Client: What is the target, and where does the binder sit?

Consultant: It is Imm1, the immunity protein of a predicted polymorphic toxin system from Actinokineospora, possibly just one domain of it. A nanobody covers a site of strands and adjoining loops, where acidic side chains lie among hydrophobic patches. Every structure and outcome we discuss comes from computation, with no experiment behind it.

Client: These are the sequences, numbered sequentially along each chain rather than by an antibody scheme.

Target: MTTSDAPSVYDIPELNGDSTVVLDALSAHHGGTASSGTVWWLNHITAEHDHCLTVGVRGHLGALTWDEEPGGTWIPANGTNTTHADYFTPDGDHNPQLPGTEVRYELVLEAVTEFIHTGARPRCIDWIRASDAA

Starting nanobody: EVQLVESGGGLVQAGGSLRLSCAASGFTISRSSSYWYRQAPGKEREWVAAILFGGLRYYADSVKGRFTISRDNSKNTVYLQMNSLKPEDTAVYYCNVWLRERRRFREQYWGQGTQVTVSS

Predicted complex (target, then binder):
């Protein structure tokens, strides 16, 4: 369970539809009082498109950002943080998560599960384009 | 071979301005998320500003309204325009980039830093 041995990036096709590895990693960082979170990236890249879900867990919250090419950056419509929040990769590298990206932990799990199974932007999240949220 | 070279630091009076540059080679800066960090003596490194892969910009609260991050793709360079400088902005400023790749560990790189000193 040490953060130094865990990957920060998962390639969705390599998971073969098995969300267990990612969900276990997220659950190991869930709970407690947390001033900072842990962040990962889930990638699904094909000839037609390039999808990335940024996933964070911070106590009872988490963070989500969706990047697609073409299409841009999307964040949750009802994200709760008004300022950035500090997140770190499992091996300790800082990567701040932007205002408007934090949601309930349970919704993070739901989004991750959907992305792993579908390869598409999770419909369980009400998304807005990040440029419109500013 | 990836390199990041910061420049533009120096000594400036409070209220003044500086523009920092981070010139990238070995990759295309527009295909990355770029960050500025700073570290004052005896303190932990802290995040200052970001320009993401898609071009969206964000700032730490302590610098909002005073600092602007930007990117010039033709020069493969990220900038930090620093206005209304305060003695509290004195630090070594570092450029950090995160390449967007489908790898187990996302590649990131740091420059060597450039010193900014703001005198009262």
């Amino acid at each position: 369970m040490t953060t130094s041995d865990a990957p920060s990036v998962y390639d969705i096709p390599e998971l073969n539809g098995d969300s267990t590895v990612v969900l276990d990693a997220l659950s190991a960082h869930h709970g407690g009082t947390a001033s900072s979170g842990t962040v990962w990236w889930l990638n699904h890249i094909t000839a037609e498109h390039d999808h990335c879900l940024t996933v964070g867990v911070r106590g009872h919250l988490g963070a989500l950002t969706w990047d697609e090419e073409p299409g841009g950056t999307w964040i949750p419509a009802n994200g709760t943080n008004t300022t950035h929040a500090d997140y770190f990769t499992p091996d300790g590298d800082h990567n701040p998560q932007l205002p408007g990206t934090e949601v309930r932990y349970e919704l993070v799990l739901e989004a991750v599960t959907e992305f792993i199974h579908t390869g598409a932007r999770p419909r369980c999240i009400d998304w807005i384009r990040a440029s419109d949220a500013a | 071979e990836v390199q990041l070279v910061e420049s533009g630091g120096g000594l400036v009076q409070a209220g003044g301005s500086l523009r920092l540059s981070c010139a990238a080679s070995g990759f295309t800066i527009s295909r990355s998320s770029s960050y500025w960090y700073r570290q004052a003596p005896g303190k932990e490194r802290e995040w200052v500003a970001a320009i993401l892969f898609g071009g969206l910009r964000y700032y730490a609260d302590s610098v909002k309204g005073r600092f602007t991050i930007s990117r010039d793709n033709s020069k493969n360079t990220v900038y930090l325009q620093m206005n209304s400088l305060k003695p509290e902005d004195t630090a070594v400023y570092y450029c950090n980039v995160w390449l967007r790749e489908r790898r187990r560990f996302r590649e990131q790189y740091w420059g060597q830093g450039t010193q900014v000193t703001v005198s009262s």

What does substituting Tyr58 to Glu in the binder's CDR2 do?

Consultant: The predicted effect is strongly negative. Tyr58 rests against the target's Leu98 and Pro99, whereas the glutamate candidate has no reliable placement. A charged carboxylate is probably ill suited to that nonpolar surface.

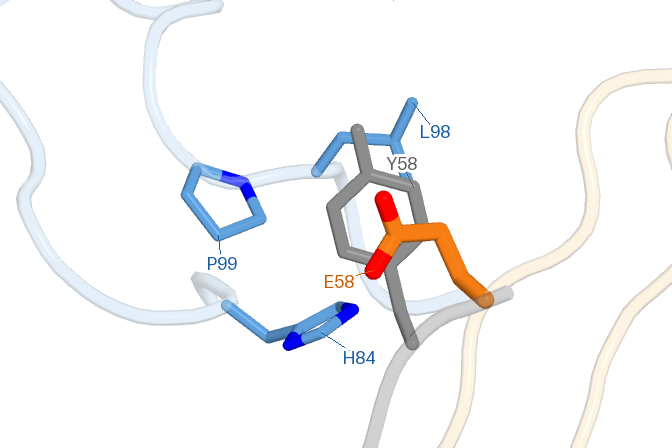
Tyr58 to Glu near target His84, Leu98 and Pro99, with the old side chain gray, the new one orange and target residues blue. Throughout, dashed lines are the polar contacts of just the one model drawn; the text follows the consensus of the predictions, so the two can differ.

Client: And Arg104 to Val, in CDR3?

Consultant: The calculation heavily disfavors it. The arginine only grazes target Val9, yet with valine no convincing complex emerges. So faint a contact doesn't explain the result.

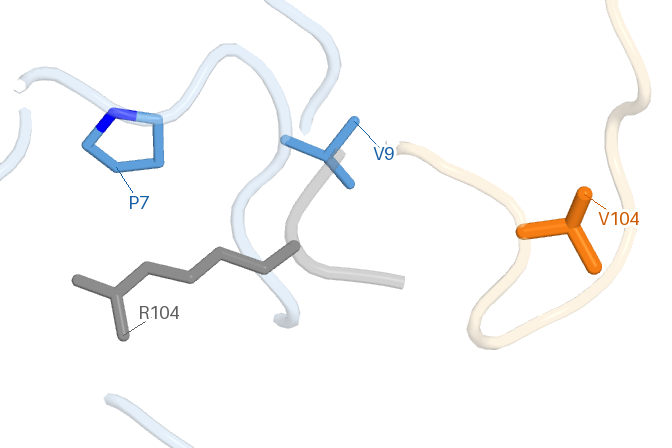
Arg104 to Val, overlaid on the earlier pose, with target Pro7 and Val9.

Client: What about Tyr35 to Arg in CDR1?

Consultant: That is a much poorer predicted binder. Tyr35 hydrogen-bonds to target Asn95 and lies against Pro96, while the arginine version finds no dependable pose. Arginine can donate hydrogen bonds, but presumably cannot replace the ring against proline.

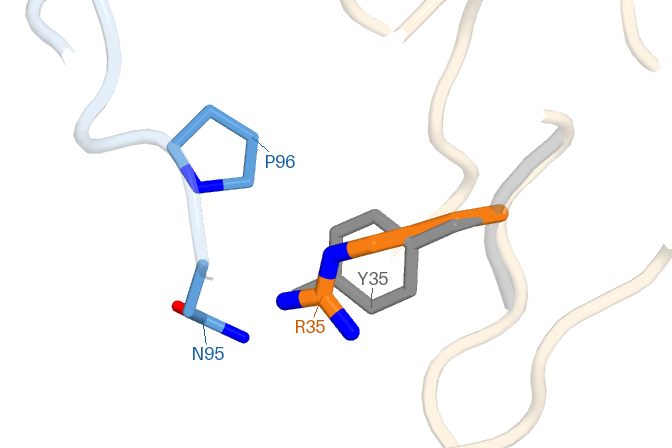
Tyr35 to Arg, overlaid on the earlier pose, with target Asn95 and Pro96.

Client: How does Gly54 to Asp in CDR2 fare?

Consultant: It is strongly disfavored by the calculation. Glycine just brushes target Thr73, and aspartate leaves the binding position uncertain. The loop may need glycine's backbone freedom, or the added charge may suit an acidic site badly.

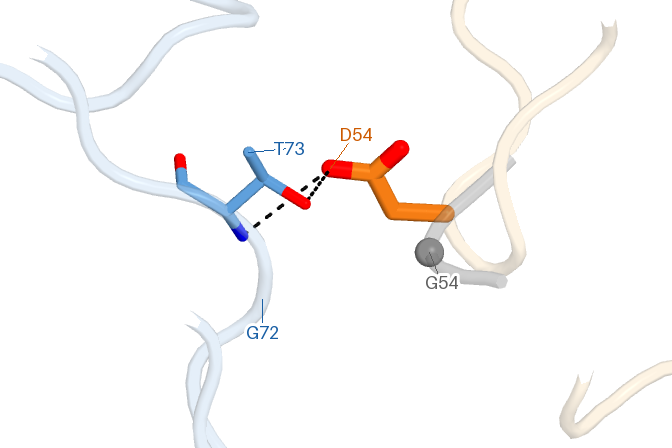
Gly54 to Asp beside target Gly72 and Thr73.

Client: What happens with Arg102 to Lys in CDR3?

Consultant: The predicted effect is positive, and this becomes the best design so far. Both side chains lean on target Ile45, so lysine preserves that packing along with the charge. Elsewhere, binder Leu56 gains contact with target Leu98, and binder Tyr58 hydrogen-bonds to the backbone of target Pro96. Perhaps the slimmer side chain lets the nanobody settle differently.

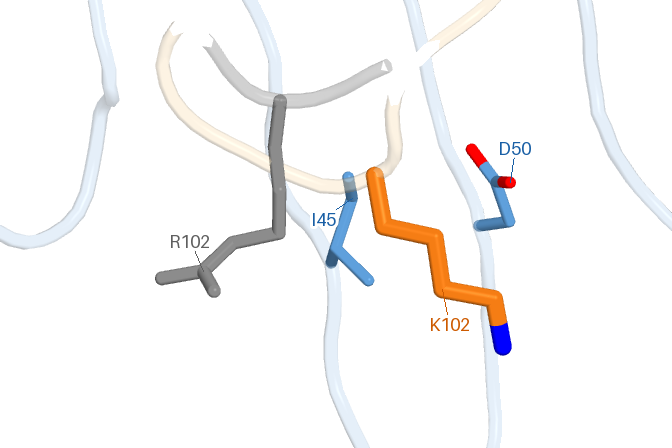
Arg102 to Lys near target Ile45 and Asp50, with the old binder overlaid on the new pose.

Client: With Lys102 in place, what does Tyr58 to Glu do?

Consultant: It gives a far poorer predicted binder than the best design so far. The tyrosine now supplies that hydrogen bond as well as packing against target Leu98 and Pro99. Glutamate again yields no trustworthy pose, supporting a preference for the ring.

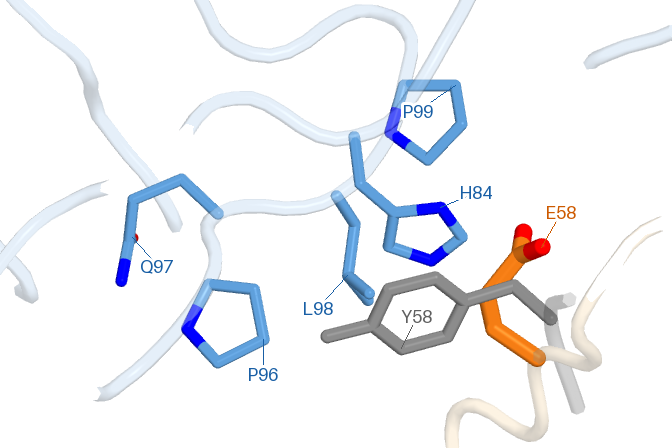
Tyr58 to Glu among target His84, Pro96, Gln97, Leu98 and Pro99.

Client: And Arg104 to Val on this background?

Consultant: The calculation disfavors it. Either residue only skims target Val9, but the pose shifts. Binder Tyr37 loses its hydrogen bond to target His94, and binder Leu52 leaves target Leu98. Binder Tyr35 trades packing on target Pro96 for Asn95, while binder Phe53 gains target Asp50 and Asp67. Arginine may help orient the binder indirectly.

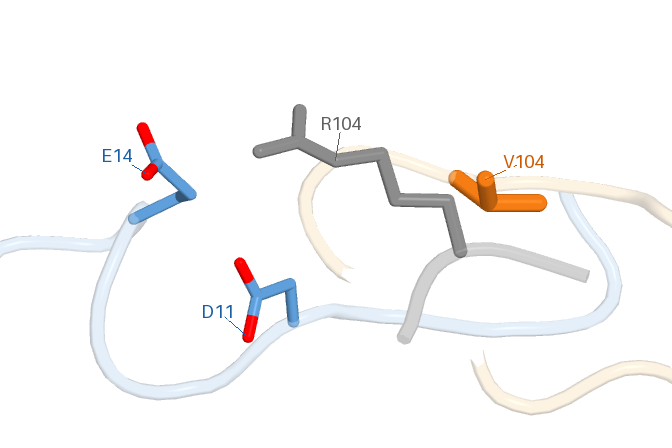
Arg104 to Val with target Asp11 and Glu14.

Client: What about its CDR3 neighbor, Arg103 to Gly?

Consultant: Its predicted effect is negative. A marginal touch on target Val9 gives way to no consistent contact, although binder Arg100 picks up target Cys52. The contacts explain little; lost charge or a floppier loop could be responsible.

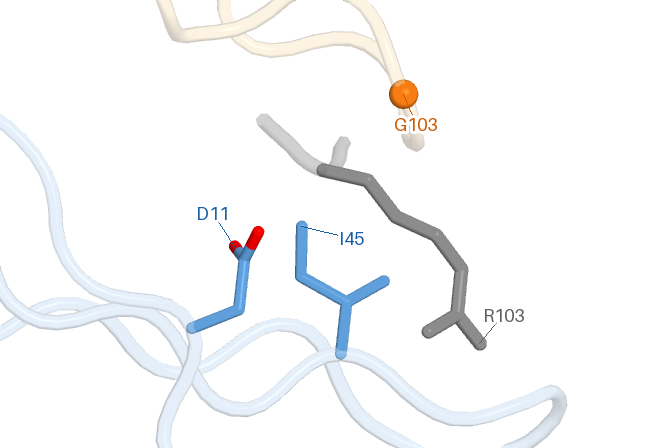
Arg103 to Gly with target Asp11 and Ile45.

Client: How about Trp98 to Tyr in CDR3?

Consultant: This candidate is a much poorer predicted binder. Tryptophan spans the target's Trp41, Thr89, Asp93 and Asn95, and with tyrosine the complex cannot be placed reliably. A single ring probably covers too little of that surface.

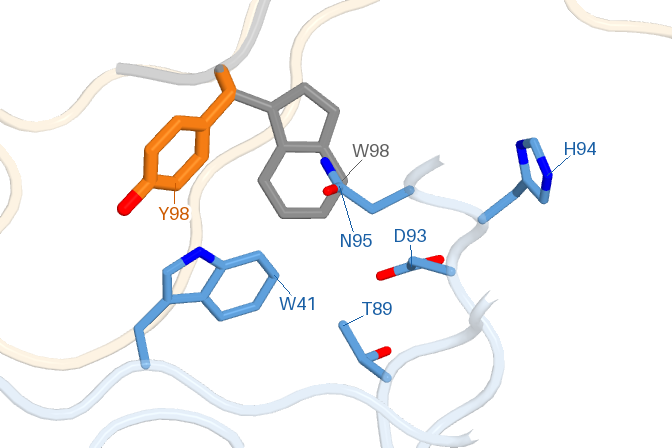
Trp98 to Tyr, overlaid on the earlier pose, with target Trp41, Thr89, Asp93, His94 and Asn95.

Client: And Phe53 to Leu in CDR2?

Consultant: The predicted effect is large and negative. Phenylalanine lies against target Glu69, whereas leucine meets Asp67. Binder Arg100 gains target Cys52, but the Leu56 contact and Tyr58 hydrogen bond that arrived with Lys102 disappear. The flat ring may help position CDR2.

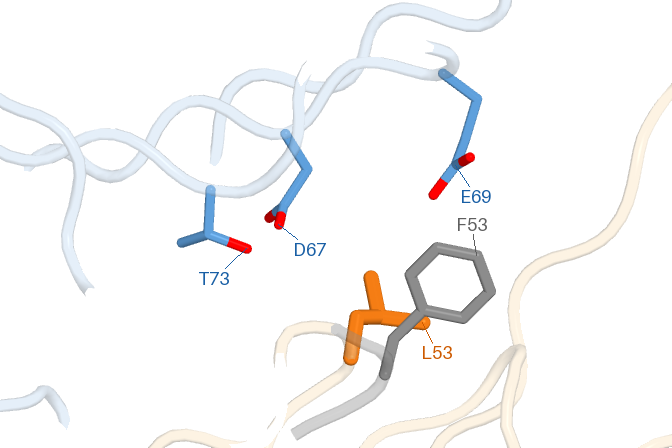
Phe53 to Leu near target Asp67, Glu69 and Thr73.

Client: What does Arg106 to Lys in CDR3 do?

Consultant: The predicted effect is essentially neutral, so Arg106 stays. Arginine rests on target Trp41, while lysine has no persistent partner and binder Arg100 gains target Cys52. That Trp41 contact therefore seems dispensable, at least with the charge retained.

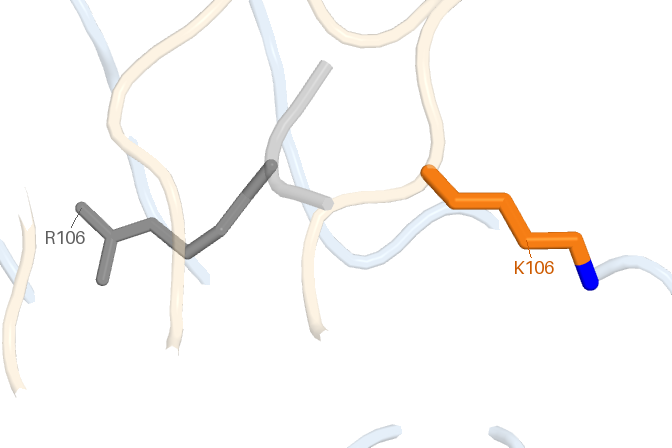
Arg106 to Lys, with the old binder overlaid on the new pose and no target residue close enough to draw.

Client: What about Leu56 to Met in CDR2?

Consultant: It is disfavored by the calculation. Leucine touches target Leu98 and Ala130; methionine keeps Ala130 but exchanges Leu98 for Ser131. Binder Tyr58 also loses its hydrogen bond to target Pro96. The more flexible chain may steady the loop less well.

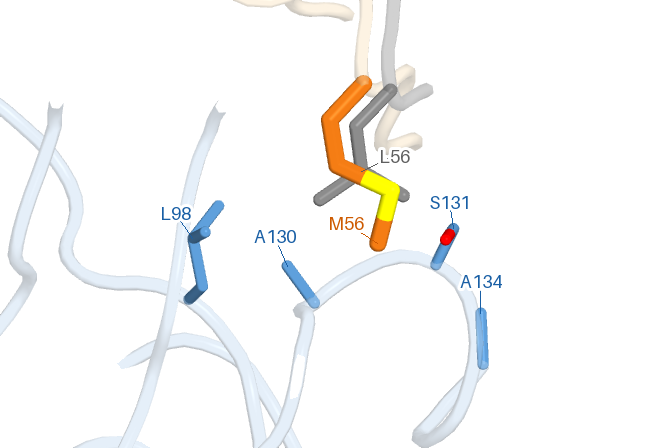
Leu56 to Met among target Leu98, Ala130, Ser131 and Ala134.

Client: And Arg106 to Ser?

Consultant: That makes a far poorer predicted binder. Serine contacts target Val9 instead of Trp41, while binder Phe53 gains target Asp67 and binder Arg100 gains target Cys52. Since lysine also gives up Trp41 at little cost, the likelier loss is length or positive charge.

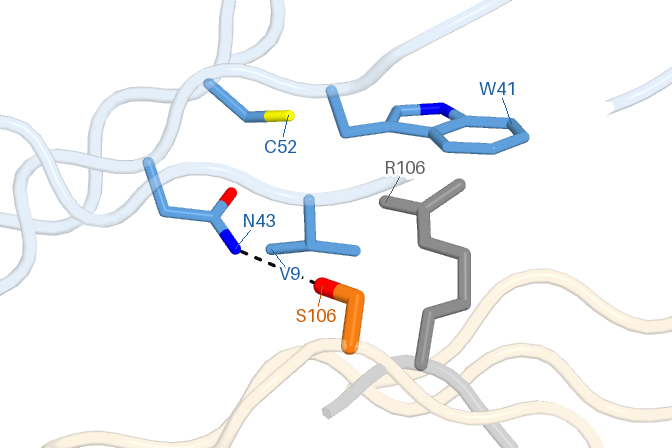
Arg106 to Ser with target Val9, Trp41, Asn43 and Cys52.

Client: How does Gln108 to Tyr in CDR3 fare?

Consultant: The calculation strongly disfavors it. Glutamine both hydrogen-bonds to and nestles against target Asp93, and the tyrosine candidate has no credible pose. A bulky ring probably cannot reproduce the amide's geometry.

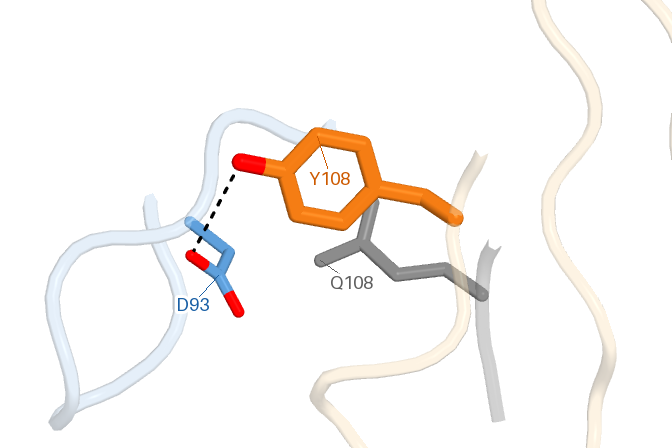
Gln108 to Tyr beside target Asp93.

Client: What happens with Leu56 to Pro?

Consultant: It is a better predicted binder and becomes the best design so far. Proline keeps target Ala130 and swaps Leu98 for Thr73. Neighboring binder Arg57 now packs against target Asp132, forming a salt bridge and a hydrogen bond from its own backbone. Binder Tyr58 loses its bond to target Pro96, as it does with methionine, so that bond seems not to be decisive. Proline may hold the loop in a shape that presents Arg57 to the target.

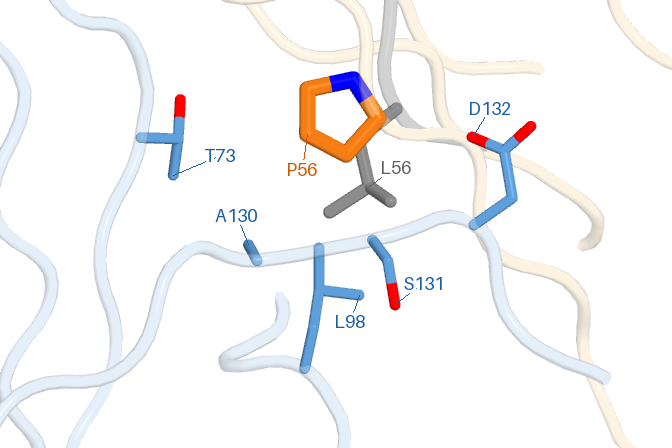
Leu56 to Pro among target Thr73, Leu98, Ala130, Ser131 and Asp132.

Client: With Lys102 and Pro56 in place, what does Phe105 to Leu in CDR3 do?

Consultant: The predicted effect is strongly negative. Phenylalanine sits against target Ala6, Pro7 and Asp91, while leucine makes no lasting contact. Binder Arg104, which by now engages the target's N-terminal segment, also loses its packing on Pro7 and hydrogen bonds to the backbones of Asp5 and Ser8. The ring plausibly anchors that whole stretch.

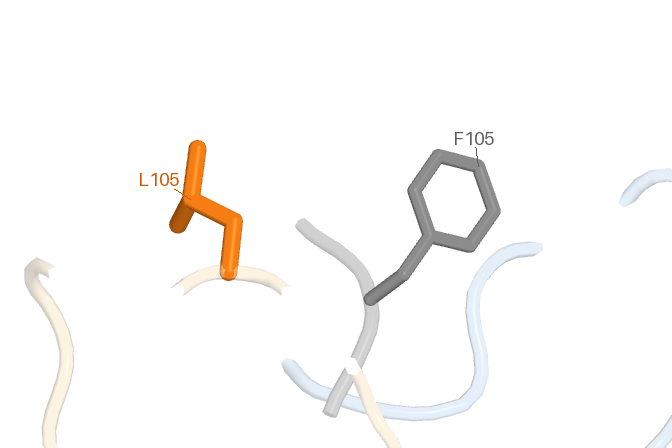
Phe105 to Leu, with the old binder overlaid on the new pose and no target residue close enough to draw.

Client: And Leu52 to Asn in CDR2?

Consultant: It is heavily disfavored by the calculation. Leucine makes a hydrophobic contact with target Leu98, and asparagine leaves no well-defined complex. Burying a similarly sized but polar amide there is probably costly.

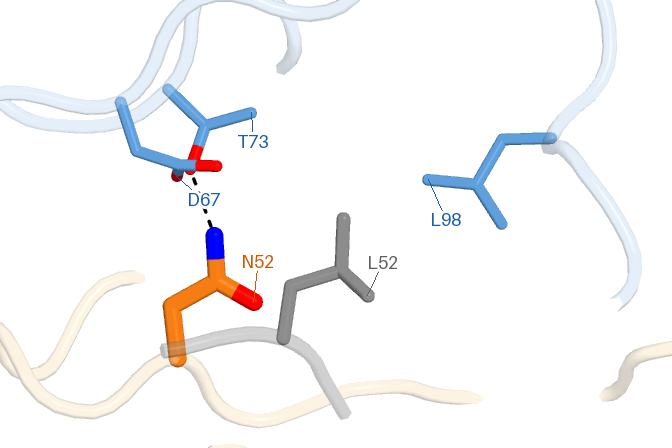
Leu52 to Asn near target Asp67, Thr73 and Leu98.

Client: Which design comes out best overall?

Consultant: The one carrying Arg102 to Lys and Leu56 to Pro. It is a better predicted binder than the start, with moderate confidence in the modelled interface.

Its sequence is: EVQLVESGGGLVQAGGSLRLSCAASGFTISRSSSYWYRQAPGKEREWVAAILFGGPRYYADSVKGRFTISRDNSKNTVYLQMNSLKPEDTAVYYCNVWLREKRRFREQYWGQGTQVTVSS

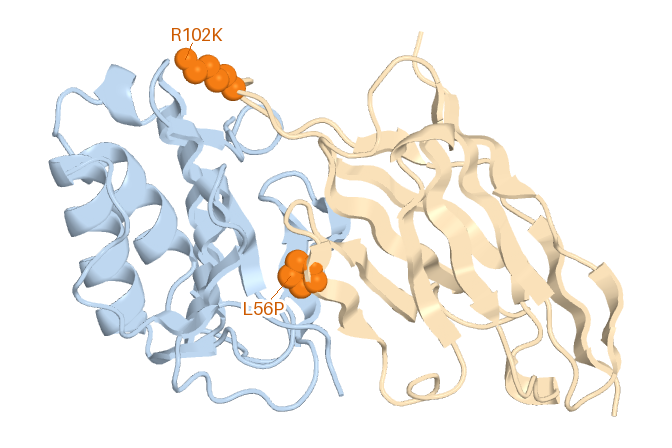
The whole final complex, target pale blue and binder pale orange, with the side chains of Pro56 and Lys102 as orange spheres.

Client: So what does this target want from a binder?

Consultant: The predictions favor aromatic and hydrophobic cover for the target's stretch from Pro96 to Pro99, supplied by binder Tyr35, Leu52 and Tyr58. They also favor binder Trp98 over target Trp41 and its neighbors, Phe53 against target Glu69, Phe105 against the N-terminal segment, and the Gln108 amide at target Asp93. Binder Tyr37 and Trp47 add framework contacts, though neither is varied here.

Around that core, positive side chains suit the target's acids. Binder Arg31 pairs with target Asp50 and Glu69, Arg100 with Asp50, Arg57 with Asp132, and Arg104 with Asp5. The calculation prefers proline at binder position 56 and lysine at 102, and accepts either arginine or lysine at 106.

It argues against putting charged or polar groups in place of the hydrophobic contacts, shrinking the aromatic rings, or replacing binder Gly54 with an acid or Gln108 with a bulky ring. It also disfavors trading the CDR3 arginines for small neutral residues, even where they hardly touch the target.